A loop flanked by a helix and a strand poses a mixed chemical problem: exposed backbone groups need hydrogen-bond partners, while the leucines, tyrosines and charged residues around them call for both packing and electrostatic complementarity. Such a site on dephospho-CoA kinase from Falseniella ignava was the target of a 118-residue nanobody. All structures and binding outcomes here were computed, and none came from an assay.

The target sequence: MYVVAITGGIATGKSTVTRFILELGYPVIDLDYVARQVVEVGQPCWQAIVDRFGTDILQQDQTLNRKKMGEIVFNDSDALEQLNQIMHPAIYQATLQQLAYYREEAEPLCFIDIPLLFETEENYPYDESWLIYVPENIQLERLMARDHLSKEEALQRMKQQQSIEWKKTVADRIIYNDGSFSQTYQQVRNELERIGKLITL

The starting nanobody: QVQLVESGGGLVRPGGSLRLSCAASGSISDFSRMGWYRQAPGKQRELVARISKVGITTYADSVKGRFTISRDNAKNAVYLQMNSLKPEDTAVYYCNANDLGGPPSNYWGQGTQVTVSS

Modelled complex:
């Protein structure tokens, strides 16, 4: 099975591409969704978090209280590191399990949506990477409009990631999302045609 | 809870036609892929045809040119037009739907019998 990692930067519109890929009938493993799955009640990761942080971080339905967890890790770098040491291996293993499922289903192509692909230290198994790209000025404009931020606030959020221009130098393929939807979709179709020729050989 | 309900099966003579229908019930409306599989007695279930949300189709070689899959996204329905039917097409036909964007999900109907006999 051929595996493509998709990434982007804040406000680059990566979801436009992943939705189109799903509509074309290809599987997409969304790591943000996997992160929510691994902490479902009764899962090993949920139990490890409860063992480390106690039951006070649980809601009445036994789900994690995300606000309480956020407050704890915001003020305590050791707590954040311990949470990540629990979460990152669980997300990685759950991602491998979903890849194995799609291999067993004889899927020729699978996508992994990894928002922080180039920032993570985890070595996700993929054959090529795609960056969903817009120039930084468009990224800034879109973030300000989406989240109702001042320019200064938006720039601070953009600094939490590697620059989109640096990511452009390390990604295998670039999908430009600064034009029309049809222009973005045509680039996706062109890459899929290229990959289709690769995996039939 | 998703339920897939097939209809349109039956007995037909060789060279005849049938149209299978499948509708999803429940609150789910966004299947990335829908399709038809079939299983003859003592055989494994096999792909017949599948269709993506934007209309990209895949057919088994044994049915190419005779069968046509289509879908209605607004109704969450998939259809199989079966023409020039042969005795070898005799099987239980199962509707299938996939959610490819969340946890891997594979939904199956109960099946509808298609019998091609003189």
């Amino acid at each position: 099975m051929y595996v493509v990692a998709i990434t982007g930067g804040i406000a680059t519109g990566k979801s436009t591409v992943t939705r189109f890929i799903l509509e074309l009938g290809y599987p997409v493993i969304d790591l943000d969704y996997v992160a929510r799955q691994v902490v479902e009640v009764g899962q090993p990761c949920w139990q490890a978090i409860v063992d480390r942080f106690g039951t006070d971080i649980l809601q009445q339905d036994q789900t994690l209280n995300r606000k309480k967890m956020g407050e704890i890790v915001f003020n305590d770098s050791d707590a954040l590191e311990q949470l990540n040491q629990i979460m990152h291996p669980a997300i990685y293993q759950a991602t491998l399990q979903q890849l194995a499922y799609y291999r067993e289903e004889a899927e020729p192509l699978c996508f992994i949506d990894i928002p922080l692909l180039f920032e993570t230290e985890e070595n996700y198994p993929y054959d090529e990477s795609w960056l969903i790209y817009v120039p930084e000025n468009i990224q800034l404009e879109r973030l300000m409009a989406r989240d109702h931020l001042s320019k200064e606030e938006a720039l601070q959020r953009m600094k939490q990631q590697q620059s989109i221009e640096w990511k452009k130098t390390v990604a295998d393929r670039i999908i430009y999302n600064d034009g029309s939807f049809s222009q973005t979709y045509q680039q996706v179709r062109n890459e899929l045609e290229r990959i289709g020729k690769l995996i039939t050989l | 809870q998703v339920q897939l309900v097939e209809s349109g099966g039956g007995l037909v003579r060789p060279g005849g036609s049938l149209r299978l229908s499948c509708a999803a019930s429940g609150s789910i409306s966004d299947f990335s892929r829908m399709g038809w599989y079939r299983q003859a007695p003592g055989k494994q279930r096999e792909l017949v045809a599948r269709i993506s949300k934007v209309g990209i189709t895949t057919y088994a070689d044994s049915v190419k040119g005779r069968f046509t899959i289509s879908r209605d996204n607004a109704k969450n329905a998939v259809y199989l037009q079966m023409n020039s039917l042969k005795p070898e097409d005799t099987a239980v036909y199962y509707c299938n739907a996939n959610d490819l964007g969340g946890p891997p999900s594979n939904y199956w109907g109960q099946g509808t019998q298609v019998t091609v006999s003189s």

Numbering is sequential along each chain and follows no antibody scheme. Initially, CDR1 and CDR2 lay against target Glu23 to Gly25, while CDR3 followed the loop to target Val28 and reached the neighboring helices. Each mutant was made from, and compared with, the best design so far, called the parent sequence.

Leu100Ile+Gly101Arg changed adjacent CDR3 residues. Leu100 had packed against target Gly25, Tyr26 and Pro27 and shared a backbone hydrogen bond with Val28; Gly101 had grazed target Leu22 and Val28. According to the structural model, the pair greatly decreased binding. No reliable pose emerged, so contacts could not show which replacement was responsible.

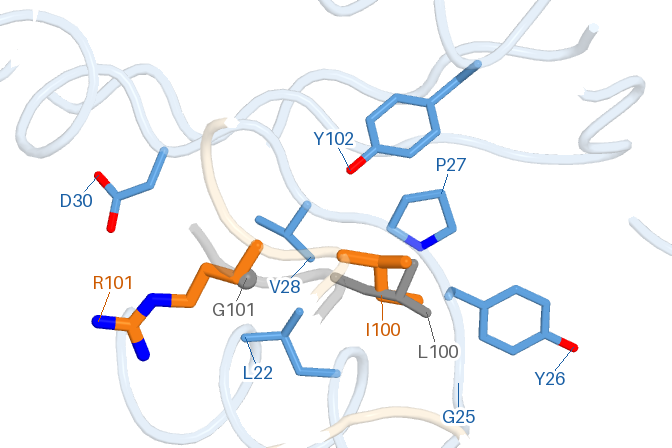
Leu100Ile+Gly101Arg, with old side chains in gray, new ones in orange, and target residues including Leu22, Tyr26, Pro27 and Val28 in blue. Throughout, dashed lines are the polar contacts of just the one model drawn; a bond that most other predictions lack is treated as absent in the text.

Ile56Glu+Gly101Arg combined the same arginine with a replacement in CDR2, where Ile56 had brushed target Leu24. With both present, predicted affinity rose, and this mutant became the parent sequence. Glu56 packed against target Leu24 and formed a salt bridge with Arg189, while Arg101 lay against target Leu22 and Asp30. Binder Ser32 also met target Leu22, and CDR3 gained backbone hydrogen bonds to target Val28 and Tyr102. Charge pairing and added packing plausibly helped, although their shares were not separated.

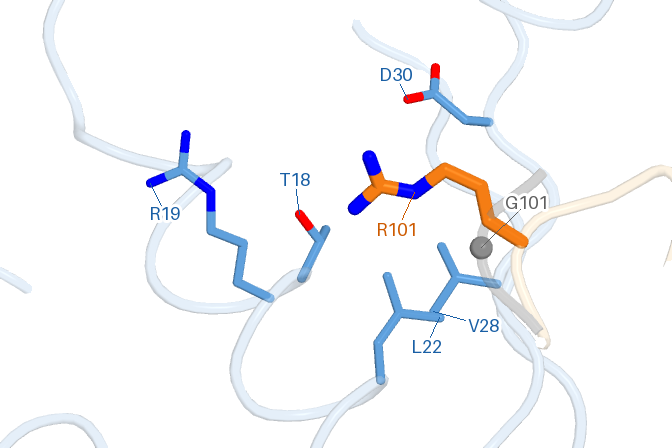
Gly101Arg near target Leu22, Val28 and Asp30.

Ser32Pro replaced the CDR1 serine resting on target Leu22. It was predicted to be roughly neutral for binding and was not kept. Proline maintained that contact, and the backbone of binder Arg101 gained a hydrogen bond to target Tyr102. The serine hydroxyl therefore seemed dispensable.

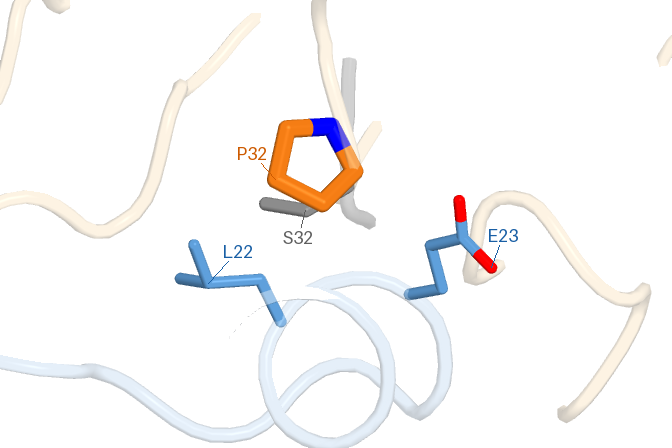
Ser32Pro beside target Leu22 and Glu23.

Ser52Asp altered a CDR2 residue that had hydrogen-bonded to the backbone of target Glu23 and packed against Leu24. Once it carried the aspartate, the modelled binder bound far more loosely. Its position on the target became uncertain. Aspartate normally cannot donate a hydrogen bond as serine does, and its charge was probably unwelcome near backbone carbonyls and a glutamate.

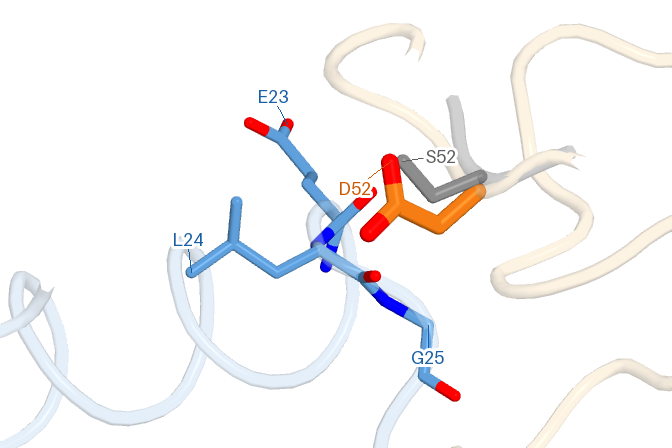
Ser52Asp, laid onto the parent's pose, with target Glu23, Leu24 and Gly25.

Leu100Ile, now alone, changed the leucine that covered target Gly25 to Pro27 and made backbone hydrogen bonds to target Val28 and Tyr102. With isoleucine in place, the binder was predicted to fall far short of the parent sequence. Packing on the loop survived, but both hydrogen bonds disappeared, as did binder Ser32's contact with target Leu22. Isoleucine branches closer to the main chain, which may have pushed the backbone out of alignment despite the similar hydrophobicity.

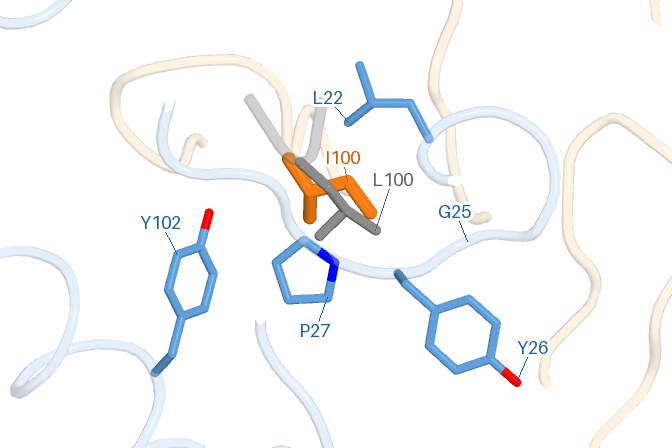
Leu100Ile with target Gly25, Tyr26, Pro27 and Tyr102.

Ser32Gly removed the CDR1 side chain lying against target Leu22. In the structural model, this decreased binding. Glycine only skimmed target Leu22, Glu23 and Gly25; binder Lys53 lost a salt bridge to target Glu23, and binder Gly102 its backbone bond to target Val28. Less packing and greater flexibility likely unsettled the neighboring loops.

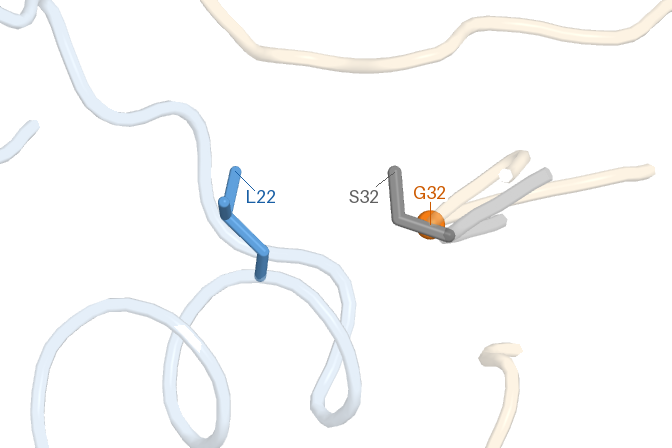
Ser32Gly next to target Leu22.

Ser32Asn put an amide at the same contact with target Leu22. Computed affinity rose, and Asn32 entered the parent sequence. It still packed against that leucine, while binder Gly102 lost its bond to target Val28 and binder Pro104 left target Tyr102. A larger side chain may have fitted more snugly, but the contacts did not explain the gain.

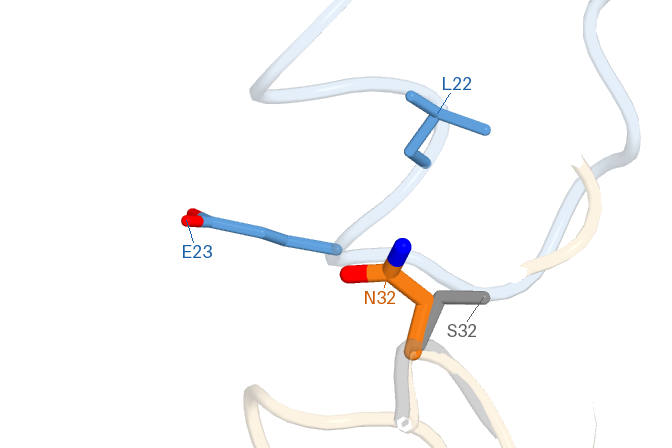
Ser32Asn alongside target Leu22 and Glu23.

Asn32Pro+Asn106Pro replaced that asparagine on target Leu22 and another, in CDR3, that hydrogen-bonded to target Tyr101. The combination was predicted to be unfavorable for binding. Pro32 kept its packing, but Pro106 hardly reached the tyrosine, and binder Arg101 came away from target Leu22. Losing the hydrogen bond, giving up Asn32, or both could account for the decline.

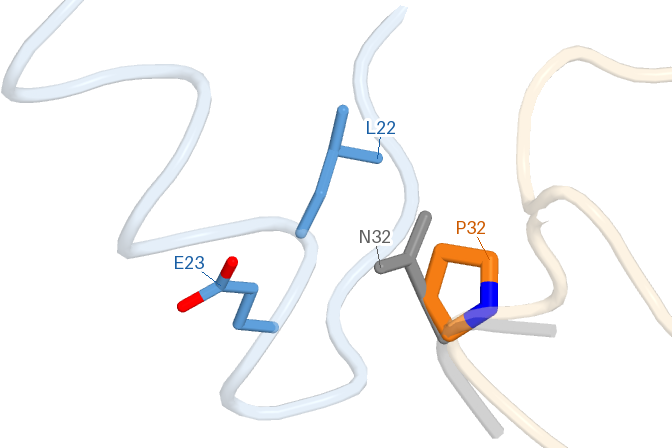
Asn32Pro with target Leu22 and Glu23.

Ser52Asn returned to the serine that bonded to the backbone of target Glu23 and touched Leu24. With this replacement made, the modelled binder bound about as before, and serine was retained. Asn52 bonded to the backbone of target Leu24 instead and still packed there, while binder Val54 lost its backbone bond to target Glu23. The contrast with the similarly sized aspartate suggested a need for an uncharged hydrogen-bond donor.

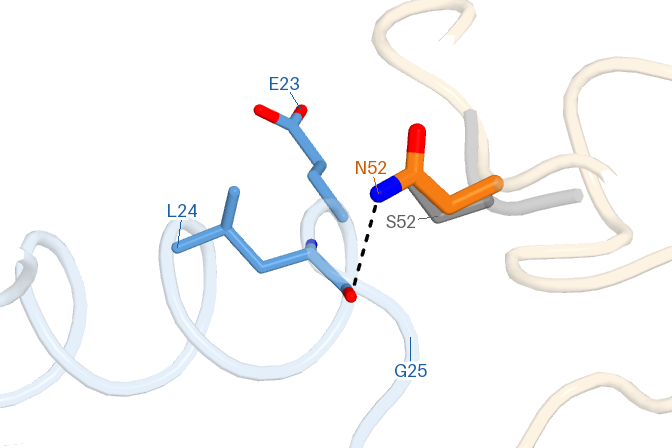
Ser52Asn near target Glu23, Leu24 and Gly25.

Ser52His+Arg101Val changed that same backbone-binding serine and the arginine resting on target Leu22. With the pair in place, the binder appeared in the model to greatly underperform the parent sequence. No dependable pose was found. Histidine may have been too bulky, or valine too short and branched, but neither was tested alone.

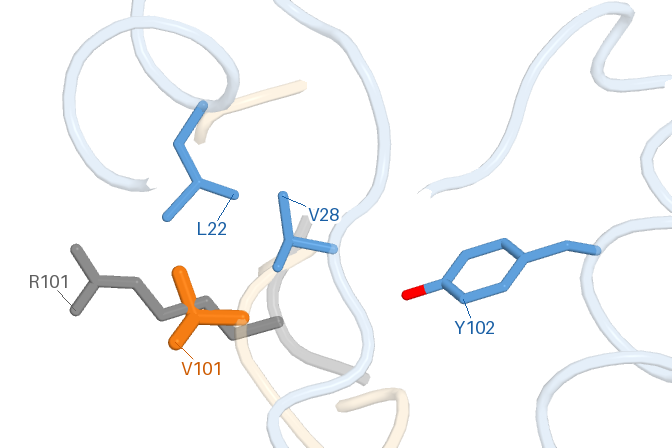
Arg101Val with target Leu22, Val28 and Tyr102.

Glu56Tyr+Arg101Gly replaced the glutamate paired with target Arg189 and the arginine on target Leu22. According to the model, binding decreased sharply. Tyr56 packed against target Leu24 without a salt bridge, and Gly101 made only glancing contact with target Leu22 and Val28. Aromatic packing apparently could not make up for losing the charge pair and the arginine contact together.

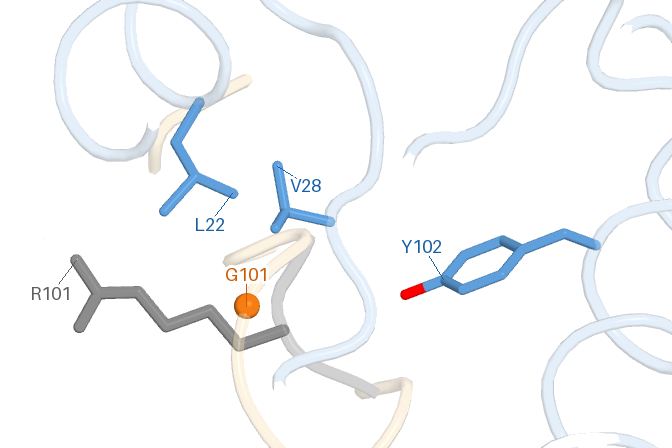
Arg101Gly near target Leu22, Val28 and Tyr102.

Arg33Asn shortened a CDR1 residue that packed against target Gly25, hydrogen-bonded to its backbone and formed a salt bridge with Glu107. Expected affinity fell. Asn33 scarcely touched the glycine, although binder Gly102 regained its backbone bond to target Val28. Arginine's reach and charge were probably what let it serve both partners.

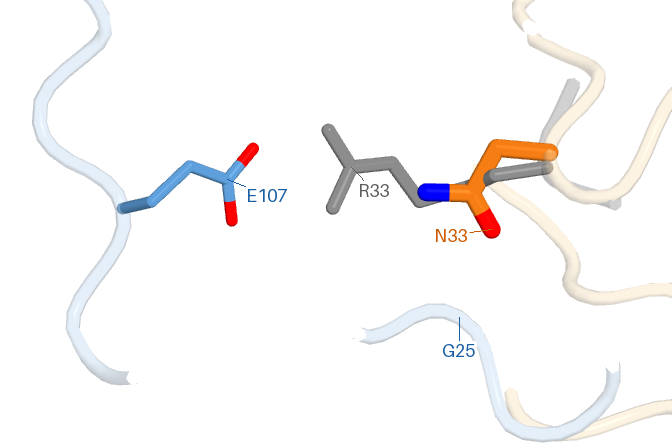
Arg33Asn with target Gly25 and Glu107.

Asn106Asp introduced a charge at the CDR3 residue hydrogen-bonded to target Tyr101. It was computed to be essentially neutral for binding and was not carried forward. The bond persisted, and binder Pro103 gained packing against target Tyr102. Either side chain can accept a hydrogen bond from a tyrosine hydroxyl, which may explain the tolerance.

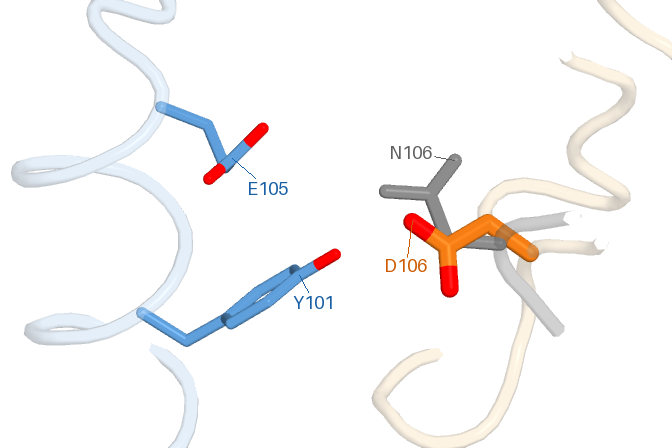
Asn106Asp beside target Tyr101 and Glu105.

Gly102Thr+Pro104Ser altered CDR3, where Gly102 by then made a backbone hydrogen bond to target Tyr102 and Pro104 had no lasting contact. Once both were introduced, the binder was predicted to bind more tightly, and this mutant became the parent sequence. Thr102 packed against target Tyr33 and hydrogen-bonded to Gln37, whereas Ser104 found no steady partner. Threonine's methyl and hydroxyl groups plausibly suited that aromatic and polar patch, though removing the proline could also have relaxed the loop.

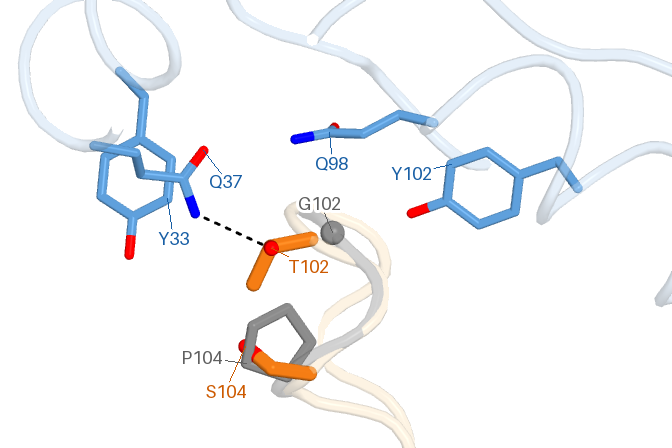
Gly102Thr+Pro104Ser with target Tyr33, Gln37, Gln98 and Tyr102.

Asp99Arg reversed the charge of a CDR3 residue in faint contact with target Leu22. With arginine there, the binder was predicted to underperform the parent sequence. The contact remained just as faint and offered no explanation; an effect on loop shape or electrostatics was possible.

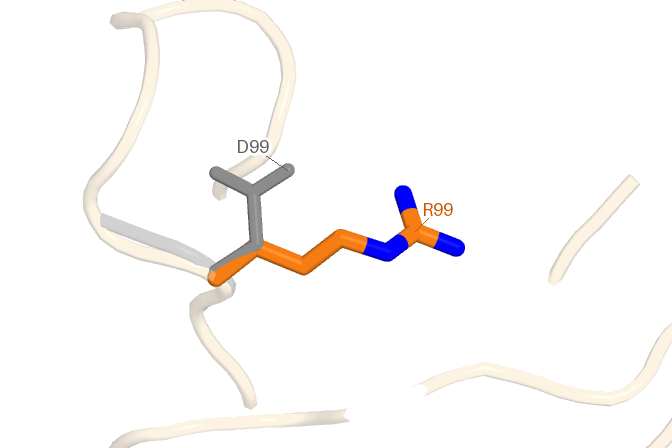
Asp99Arg, with no target residue close enough to be drawn.

Lys53Asn+Leu100Tyr changed two residues that shared backbone hydrogen bonds with the target. Lys53 in CDR2 had bonded to and packed against target Glu23, while Leu100 had bonded to target Val28 and covered Gly25 to Pro27. The structural model indicated a large decrease in binding. No trustworthy pose remained. Tyrosine may have crowded the loop, but a cost from losing the lysine could not be excluded.

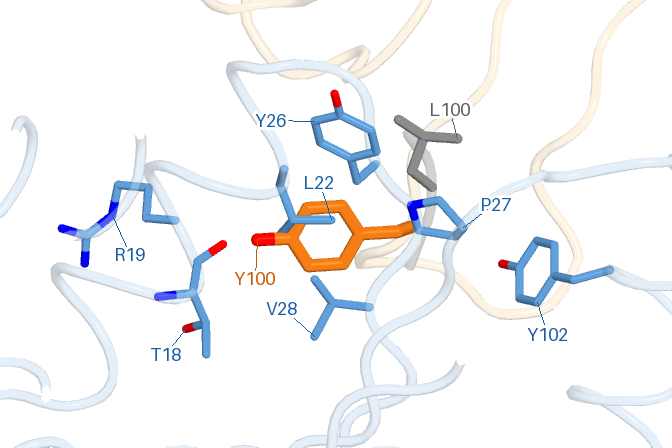
Leu100Tyr, laid onto the parent's pose, with target Leu22, Tyr26, Pro27 and Val28.

The best design overall carried Ser32Asn+Ile56Glu+Gly101Arg+Gly102Thr+Pro104Ser and was predicted to bind far better than the starting nanobody.

Its sequence: QVQLVESGGGLVRPGGSLRLSCAASGSISDFNRMGWYRQAPGKQRELVARISKVGETTYADSVKGRFTISRDNAKNAVYLQMNSLKPEDTAVYYCNANDLRTPSSNYWGQGTQVTVSS

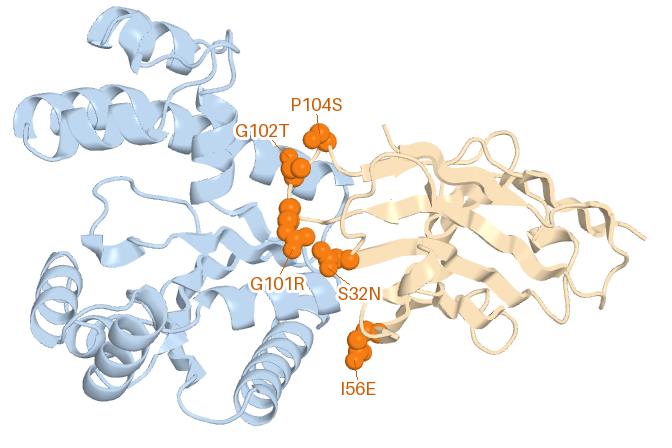
The whole final complex, with the target pale blue, the binder pale orange, and side chains that differ from the start as orange spheres.

The predictions favored a binder that satisfied the target backbone from Glu23 to Val28. That meant leucine at binder position 100, a small uncharged donor such as serine or asparagine at 52, and the main chain of Lys53 and Val54 against target Glu23. Around this core, they favored complementary charges, with binder Arg33 facing target Glu107 and binder Glu56 facing target Arg189, and packing on target Leu22 from binder Asn32 and Arg101. Along the helices, the preferred design set Thr102 against target Tyr33 and Gln37, Pro103 against target Gln98 and Tyr101, and a hydrogen-bond partner for Tyr101 at binder position 106. Support for Glu56, Arg101 and Thr102 came only from paired replacements.

The predictions disfavored isoleucine at binder position 100, aspartate at 52, glycine at 32, asparagine at 33 and arginine at 99. Aromatic rings at 52 or 100 and proline at 106 were also suspect, though each was tried only alongside another change.